The surface this binder covers is a short helix and the loop after it on TusB, a sulfurtransferase complex subunit from Vibrio. It mixes hydrophobic and charged side chains, and an 86-residue minibinder meets it mainly with its second and third helices.

Target sequence: MLHIVKSVDKLKLALAYSQQKDHILLVEDAVYVCLPNHELFNQISTVEHVSVLKTDLDSRGLQQLASSTLDQVDFDGFVKLTVLNDKSVTW

Starting binder: PINMSEEKKRELLRDLREALRIAEENGMSEMARSLVRVFIDLVENGELNERMKSQIEFNLYAMIARSPSEDEREFLESVVEMLEAI

Predicted starting complex, target first:
């Protein structure tokens, strides 16, 4: 299952509903958790399948601040995630 | 993965690449162009399976239902026809 998380407020709930095989995609304001000093950064860094939408990082000026340890995907990568997963839910 | 002859694969890729060229020239949405690029990639790499085919089809119909553009709907319907031929 693909979890599309749009805000930091919903991330803990999305993680609680996710199974280990599920994929977390961080979009919009949820991309702020990719900053190493964010309170949820360590939690999101332990998730096996997590990606962040690069255009949402770039539009917020986070290119230099976001951790390189999280997989950044472009819009084609986002669309591919929706094809690779049977179901998706948006938070 | 979906089995198709090398001839069928080449024909499909040729048609999809032409469709992508037309979509880029006529200003189709980023979502429509991206979905066609993903379709091409999965076919080229031999990764396309029945589950992925069903997901591509679902995305195409969802875009058709929401599209404000008759041109984009007709484009997406042509891609559906290519998908359903395999």
């Amino acid at each position: 299952m693909l979890h599309i998380v749009k805000s930091v407020d919903k991330l803990k709930l999305a993680l609680a509903y996710s199974q280990q095989k599920d994929h977390i995609l961080l979009v919009e304001d949820a991309v702020y958790v990719c900053l190493p000093n964010h309170e949820l950064f360590n939690q999101i860094s332990t998730v096996e399948h997590v990606s962040v939408l690069k255009t949402d990082l770039d539009s917020r000026g986070l290119q230099q601040l976001a951790s390189s340890t999280l997989d950044q995907v472009d819009f084609d990568g986002f669309v591919k995630l929706t094809v690779l997963n049977d179901k998706s839910v948006t938070w | 993965p979906i089995n198709m002859s090398e001839e069928k694969k080449r024909e499909l890729l040729r048609d999809l690449r032409e469709a992508l060229r037309i979509a880029e020239e006529n200003g189709m949405s980023e979502m429509a162009r991206s979905l066609v690029r993903v379709f091409i990639d999965l076919v080229e790499n031999g990764e396309l399976n029945e589950r992925m085919k069903s997901q591509i089809e679902f995305n195409l119909y969802a875009m058709i239902a929401r599209s404000p553009s008759e041109d984009e709907r007709e484009f997406l319907e042509s891609v559906v026809e290519m998908l359903e031929a395999i």

All structures, and all gains, losses or ties in binding, are computed rather than measured. Every mutation is in the binder, and each mutant is built from and compared with the best design so far.

## Position 34

Ser34 lies against the target's Phe75, Asp76 and Val79 and hydrogen-bonds to Asp76. What verdict would you give valine in place of Ser34?

Result: Unfavourable; predicted binding falls steeply. No reliable binding arrangement emerges. Valine lacks the hydroxyl, and its branched side chain may crowd a tight spot.

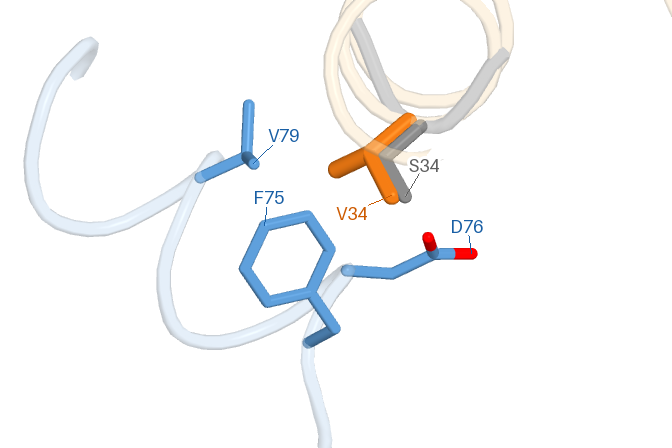
Valine (orange) in place of Ser34 (gray), overlaid on the earlier pose, with target Phe75, Asp76 and Val79 (blue). Dashes in these pictures mark polar contacts in a single prediction; a bond that most other predictions lack is treated as absent in the text.

## Positions 8, 51 and 56

Lys8 has no lasting target contact. Arg51 hydrogen-bonds to the target's Leu84 backbone and forms a salt bridge with its Asp86, while Ile56 touches its Val83. Should glutamate in place of both Lys8 and Arg51, with leucine in place of Ile56, be avoided?

Result: Yes, predicted binding drops. Leu56 keeps its contact, but Glu51 holds none. Binder Met31 shifts from target Phe75 to Val79, and binder Met52 leaves target Val83. Repulsion between Glu51 and target Asp86 is plausible, though no mutation is isolated.

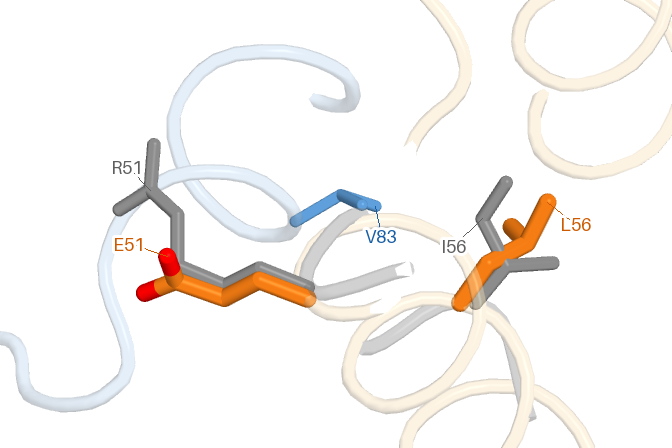
Glutamate in place of Arg51 and leucine in place of Ile56, with target Val83.

## Position 37

Arg37 rests on the target's Asp76 in a salt bridge. Can you tell me whether aspartate in place of Arg37 improves predicted affinity?

Result: No, predicted affinity drops. The binder's placement becomes uncertain, probably because an attractive pair gives way to two negative charges.

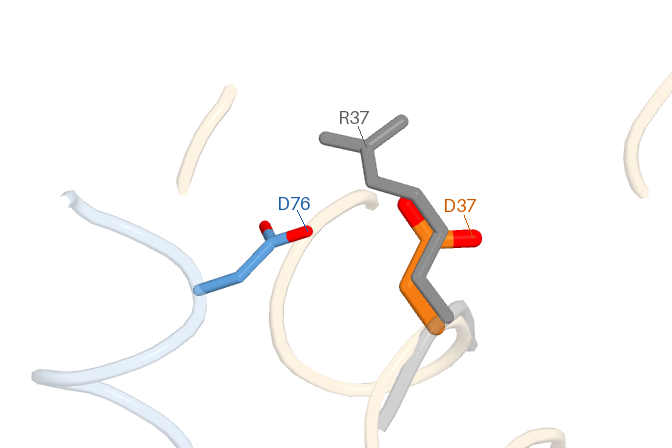
Aspartate in place of Arg37, overlaid on the earlier pose beside target Asp76.

## Position 47

Glu47, in a binder loop, forms a salt bridge with the target's Lys80. How might glutamine in place of Glu47 affect recognition?

Result: Modelled recognition looks essentially the same, so the starting design stays. Gln47 only grazes the lysine, and binder Ser34 loses contact with target Val79. This bridge seems dispensable, perhaps because binder Asp41 pairs with the same lysine.

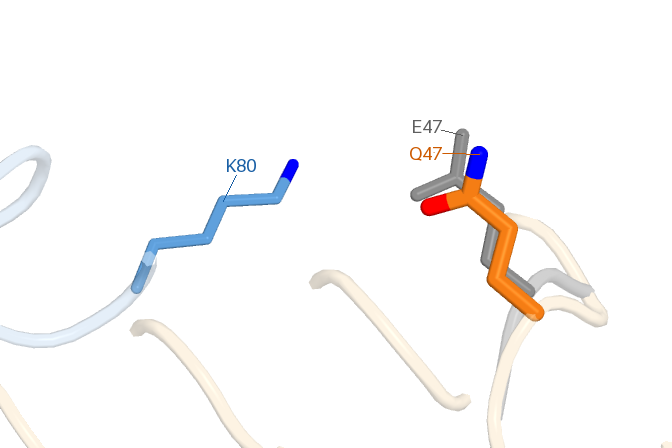
Glutamine in place of Glu47, with target Lys80.

## Positions 9, 41 and 62

Asp41 has that salt bridge to target Lys80, while Lys9 and Ala62 make no regular target contact. Could alanine in place of Lys9, glutamate in place of Asp41 and glycine in place of Ala62 boost binding?

Result: Yes, binding is predicted to rise, and all three carry forward. Glu41 keeps the bridge and also lies against the lysine. Its extra methylene may help, but the credit cannot be divided among the mutations.

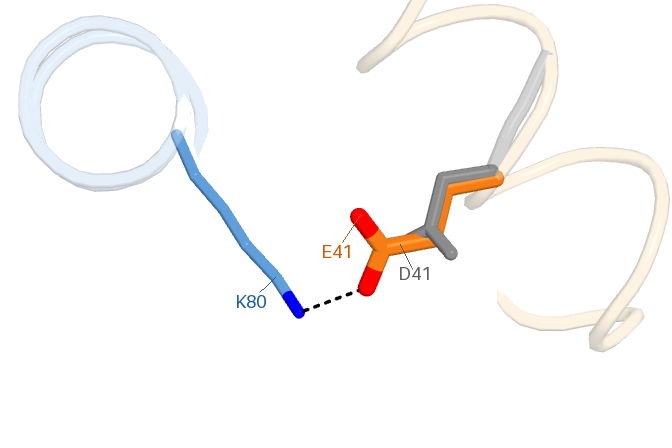
Glutamate in place of Asp41, with target Lys80.

## Position 30

Glu30 sits against the target's Phe75. What is the predicted binding consequence of arginine in place of Glu30?

Result: Improvement. Arg30 joins the best design so far. It touches the same phenylalanine, so the contacts alone do not explain the gain, though an aromatic face generally suits a cation better than a carboxylate.

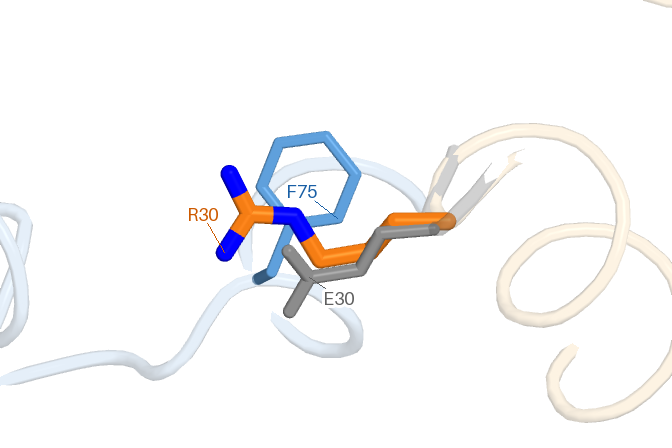
Arginine in place of Glu30, with target Phe75.

## Positions 46, 51 and 55

Gly46 has no stable target contact, Arg51 now only brushes the target's Asp86, and Gln55 lies on its Val83 and Asp86. What is your verdict on aspartate in place of Gly46, methionine in place of Arg51 and asparagine in place of Gln55?

Result: Neutral; computed binding is about flat, and the mutant is set aside. Met51 meets target Leu84 and Asp86. Asn55 hydrogen-bonds to the target backbone at Val83 and Asn85, and both it and binder Val38 touch that valine. New contacts need not add up to a better design.

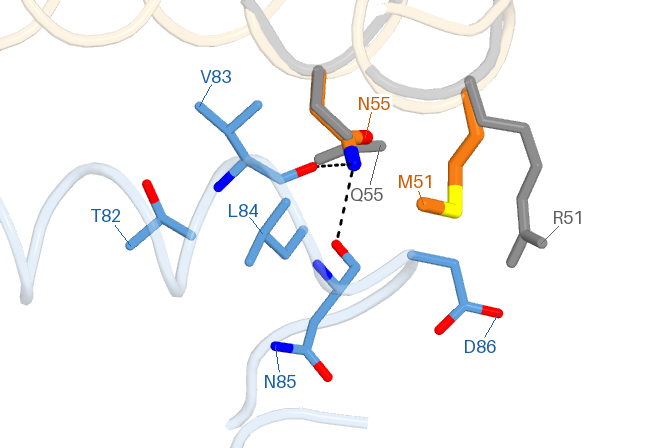
Asparagine in place of Gln55 and methionine in place of Arg51, with target Thr82 through Asp86.

## Position 34 again

Ser34 still nestles among the target's Phe75, Asp76 and Val79, hydrogen-bonded to the aspartate. Should arginine in place of Ser34 be avoided?

Result: Yes, predicted binding drops sharply, and no convincing complex forms. Arginine could in principle pair with aspartate, but there is probably too little room here.

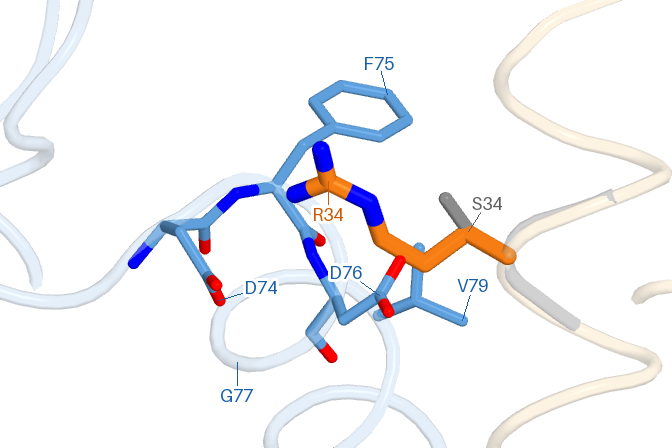
Arginine in place of Ser34, overlaid on the earlier pose near target Phe75, Asp76 and Val79.

## Positions 34, 42 and 55

Ser34 has those same contacts, Leu42 skims the target's Lys80 and Val83, and Gln55 rests on its Val83 and Asp86. Would you expect better affinity from arginine in place of Ser34, valine in place of Leu42 and methionine in place of Gln55?

Result: No, predicted affinity plunges, and the binder cannot be placed reliably. Arg34 does similar damage alone, making it the likely cause; the other mutations fail to rescue it.

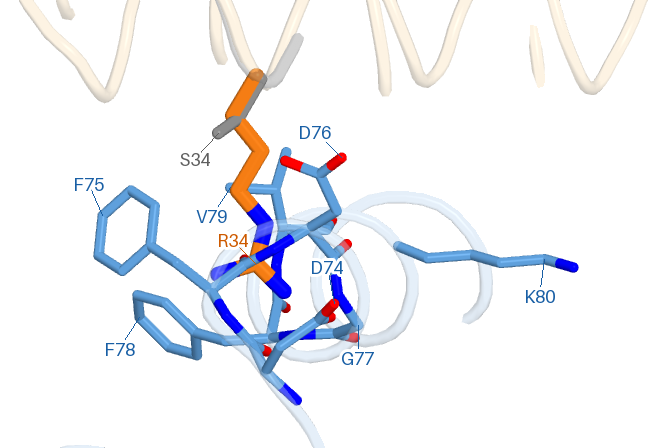
Arginine in place of Ser34, overlaid on the earlier pose with target Asp74 through Lys80.

## Position 51

Arg51 makes only glancing contact with the target's Asp86. What do you suppose methionine in place of Arg51, on its own, does to recognition?

Result: Predicted recognition improves, and Met51 is kept. It settles against target Leu84 and Asp86, while binder Val38 gains target Val83. A flexible hydrophobic chain seems to suit this spot. The earlier tie suggests that Asp46, Asn55 or both offset its benefit.

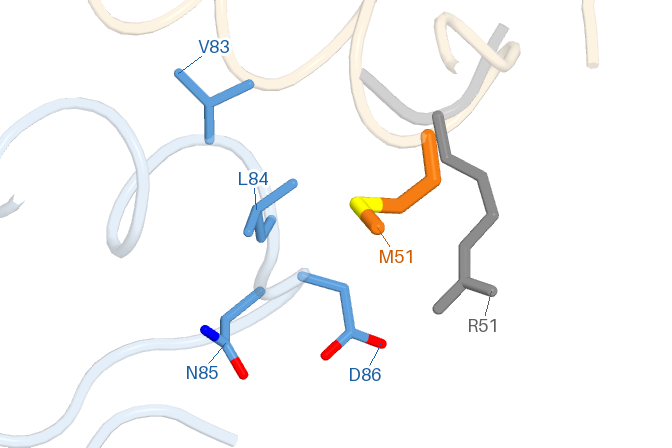
Methionine in place of Arg51, with target Val83 through Asp86.

## Position 38

Val38 fits against the target's Val79, Lys80 and Val83. Could histidine in place of Val38 strengthen binding?

Result: No, it is predicted to weaken binding greatly, leaving no dependable pose. A larger, polar ring probably fits badly among two valines and the hydrocarbon stem of a lysine.

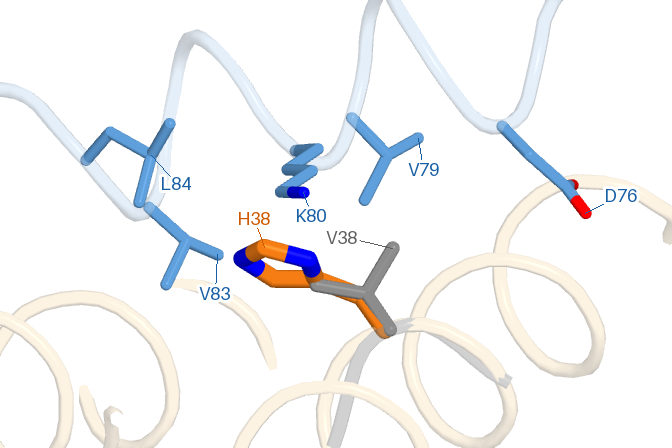
Histidine in place of Val38, overlaid on the earlier pose near target Val79, Lys80 and Val83.

## Position 30 again

Arg30 leans on the target's Phe75. Which verdict describes the predicted binding consequence of aspartate in place of Arg30?

Result: Decline. Asp30 still touches the ring, but binder Ser34 no longer does. Both acidic residues fare worse than arginine here, suggesting a preference for positive charge, greater reach or both.

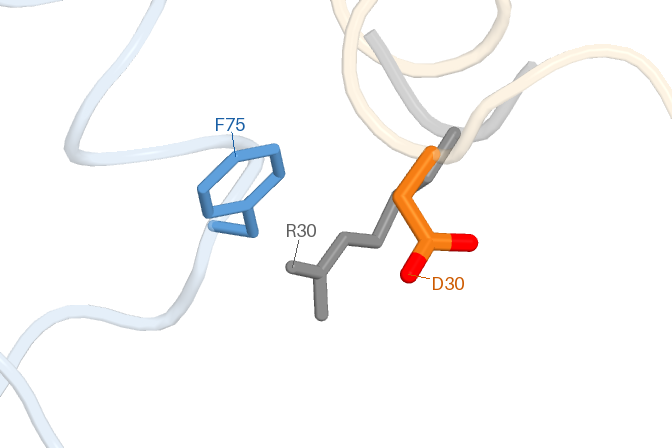
Aspartate in place of Arg30, with target Phe75.

## Positions 35, 38 and 41

Leu35 touches the target's Val79, Val38 its Val79, Lys80 and Val83, and Glu41 pairs with its Lys80. How would you judge glutamate in place of Leu35, lysine in place of Val38 and glutamine in place of Glu41?

Result: Unfavourable; computed binding goes far down, with no trustworthy model of the complex. Burying charges against the target's valines is the likeliest problem, although this mutant cannot separate the effects.

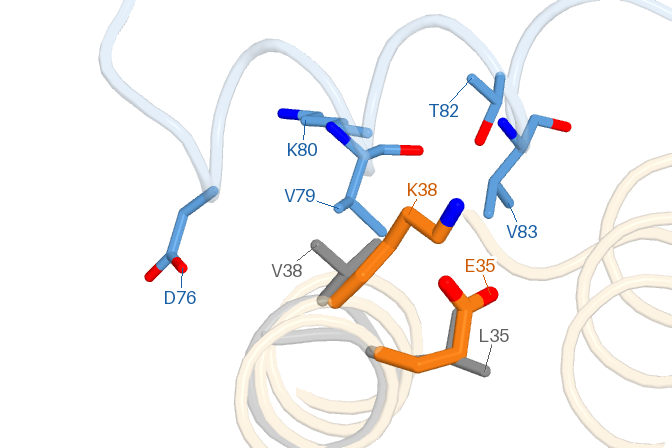
Lysine in place of Val38 and glutamate in place of Leu35, overlaid on the earlier pose near target Val79, Lys80 and Val83.

## Back to position 34

Ser34 offers its hydroxyl to the target's Asp76 while also touching its Phe75 and Val79. Should we steer clear of alanine in place of Ser34?

Result: Yes, predicted binding drops, though less than with valine or arginine. Ala34 keeps the same neighbours but loses the hydrogen bond. Together, these mutants suggest that small size preserves the fit and the hydroxyl adds to it.

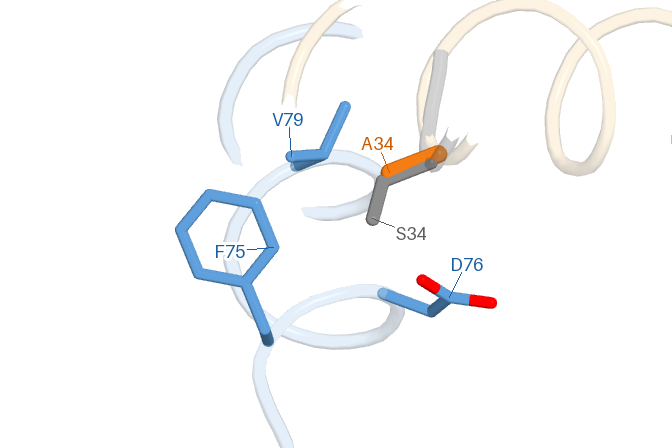
Alanine in place of Ser34, with target Phe75, Asp76 and Val79.

## Position 51 again

Met51 lies along the target's Leu84 and Asp86. Could you say whether tyrosine in place of Met51 improves modelled affinity?

Result: No, modelled affinity drops greatly. Tyr51 touches target Asp86 and hydrogen-bonds to its backbone, but leaves Leu84. Binder Leu35 and Val38 lose target Val79 and Val83 respectively, although binder Met31 gains that Val79 and binder Glu47 bridges to target Lys80. The rigid ring may unsettle the hydrophobic packing.

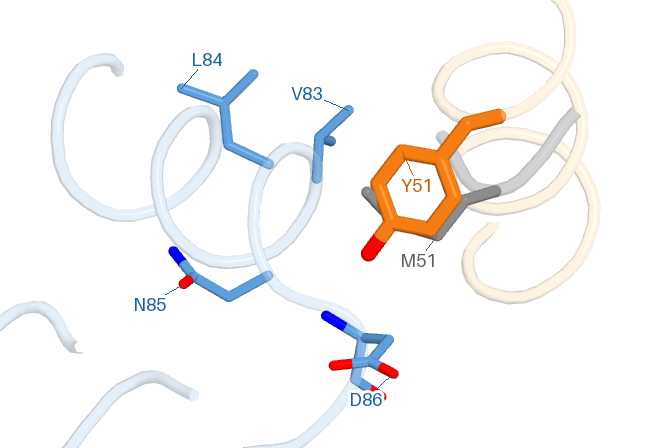
Tyrosine in place of Met51, with target Val83 through Asp86.

## Position 37 again

Arg37 retains its salt bridge to the target's Asp76. What effect would histidine in place of Arg37 have on recognition?

Result: Predicted recognition suffers. His37 touches the aspartate and hydrogen-bonds to it, but the salt bridge is gone. Histidine is mostly neutral, so this mutant and Asp37 both point to a role for positive charge.

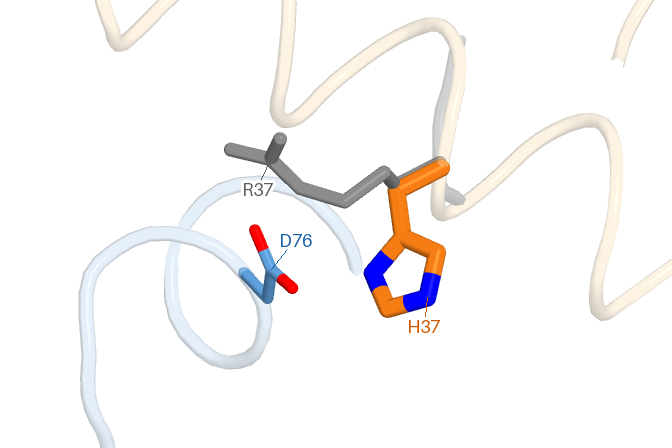
Histidine in place of Arg37, with target Asp76.

## Position 41

Glu41 runs alongside the target's Lys80 and pairs with its charge. Could lysine in place of Glu41 boost binding?

Result: No, binding is expected to weaken. Lys41 finds no lasting partner, and binder Ser34 and Val38 lose packing against target Asp76 and Val83 respectively. The two lysines probably repel.

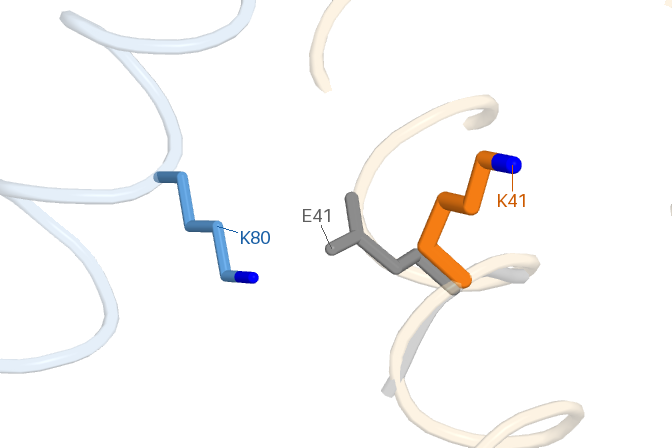
Lysine in place of Glu41, with target Lys80.

## Position 41 again

Start from the same bridge between Glu41 and the target's Lys80. What change in predicted binding comes with glutamine in place of Glu41?

Result: None. The designs are about level, and Glu41 stays. Gln41 lies against the lysine and hydrogen-bonds to it, while binder Met31 picks up target Val79. A neutral partner of similar length apparently suffices.

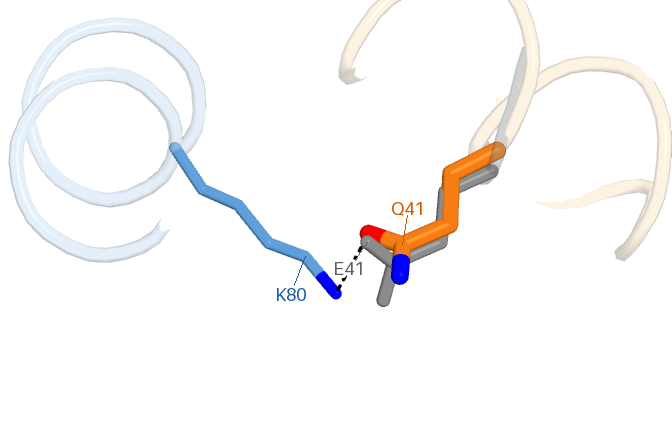
Glutamine in place of Glu41, with target Lys80.

## What this target wants

The best design overall has alanine in place of Lys9, arginine in place of Glu30, glutamate in place of Asp41, methionine in place of Arg51 and glycine in place of Ala62. It is predicted to bind far better than the start, with a confidently modelled interface.

Final binder: PINMSEEKARELLRDLREALRIAEENGMSRMARSLVRVFIELVENGELNEMMKSQIEFNLYGMIARSPSEDEREFLESVVEMLEAI

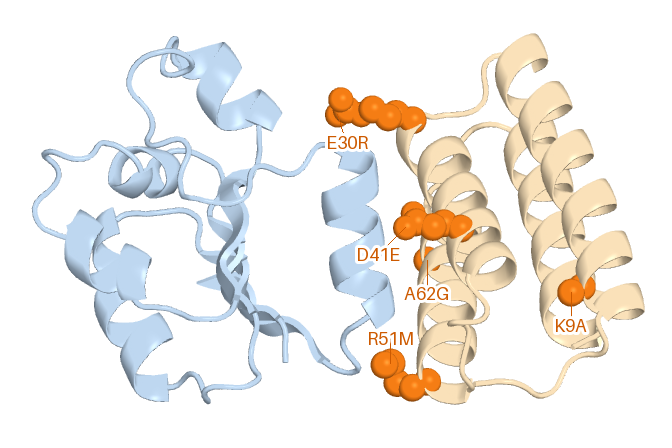
The final complex, with the target pale blue, the binder pale orange and side chains that differ from the start as orange spheres.

The predictions favour a hydrophobic centre, with binder Leu35, Val38, Met52 and Ile56 covering the target's Val79, Val83 and Leu84. Beside it, they prefer flexible methionine at binder position 51, which joins Gln55 in reaching target Asp86. Around the target's Phe75 and Asp76, they favour a small hydrogen-bonding serine at binder position 34 and arginines at 30 and 37, with Met31 also against the ring. For target Lys80, glutamate or glutamine at binder position 41 serves about equally.

In the binder, the predictions argue most strongly against extra bulk at 34, histidine at 38, charges introduced together at 35 and 38, and tyrosine at 51. They also disfavour acidic residues at 30, losing the hydroxyl at 34 or the positive charge at 37, and lysine at 41.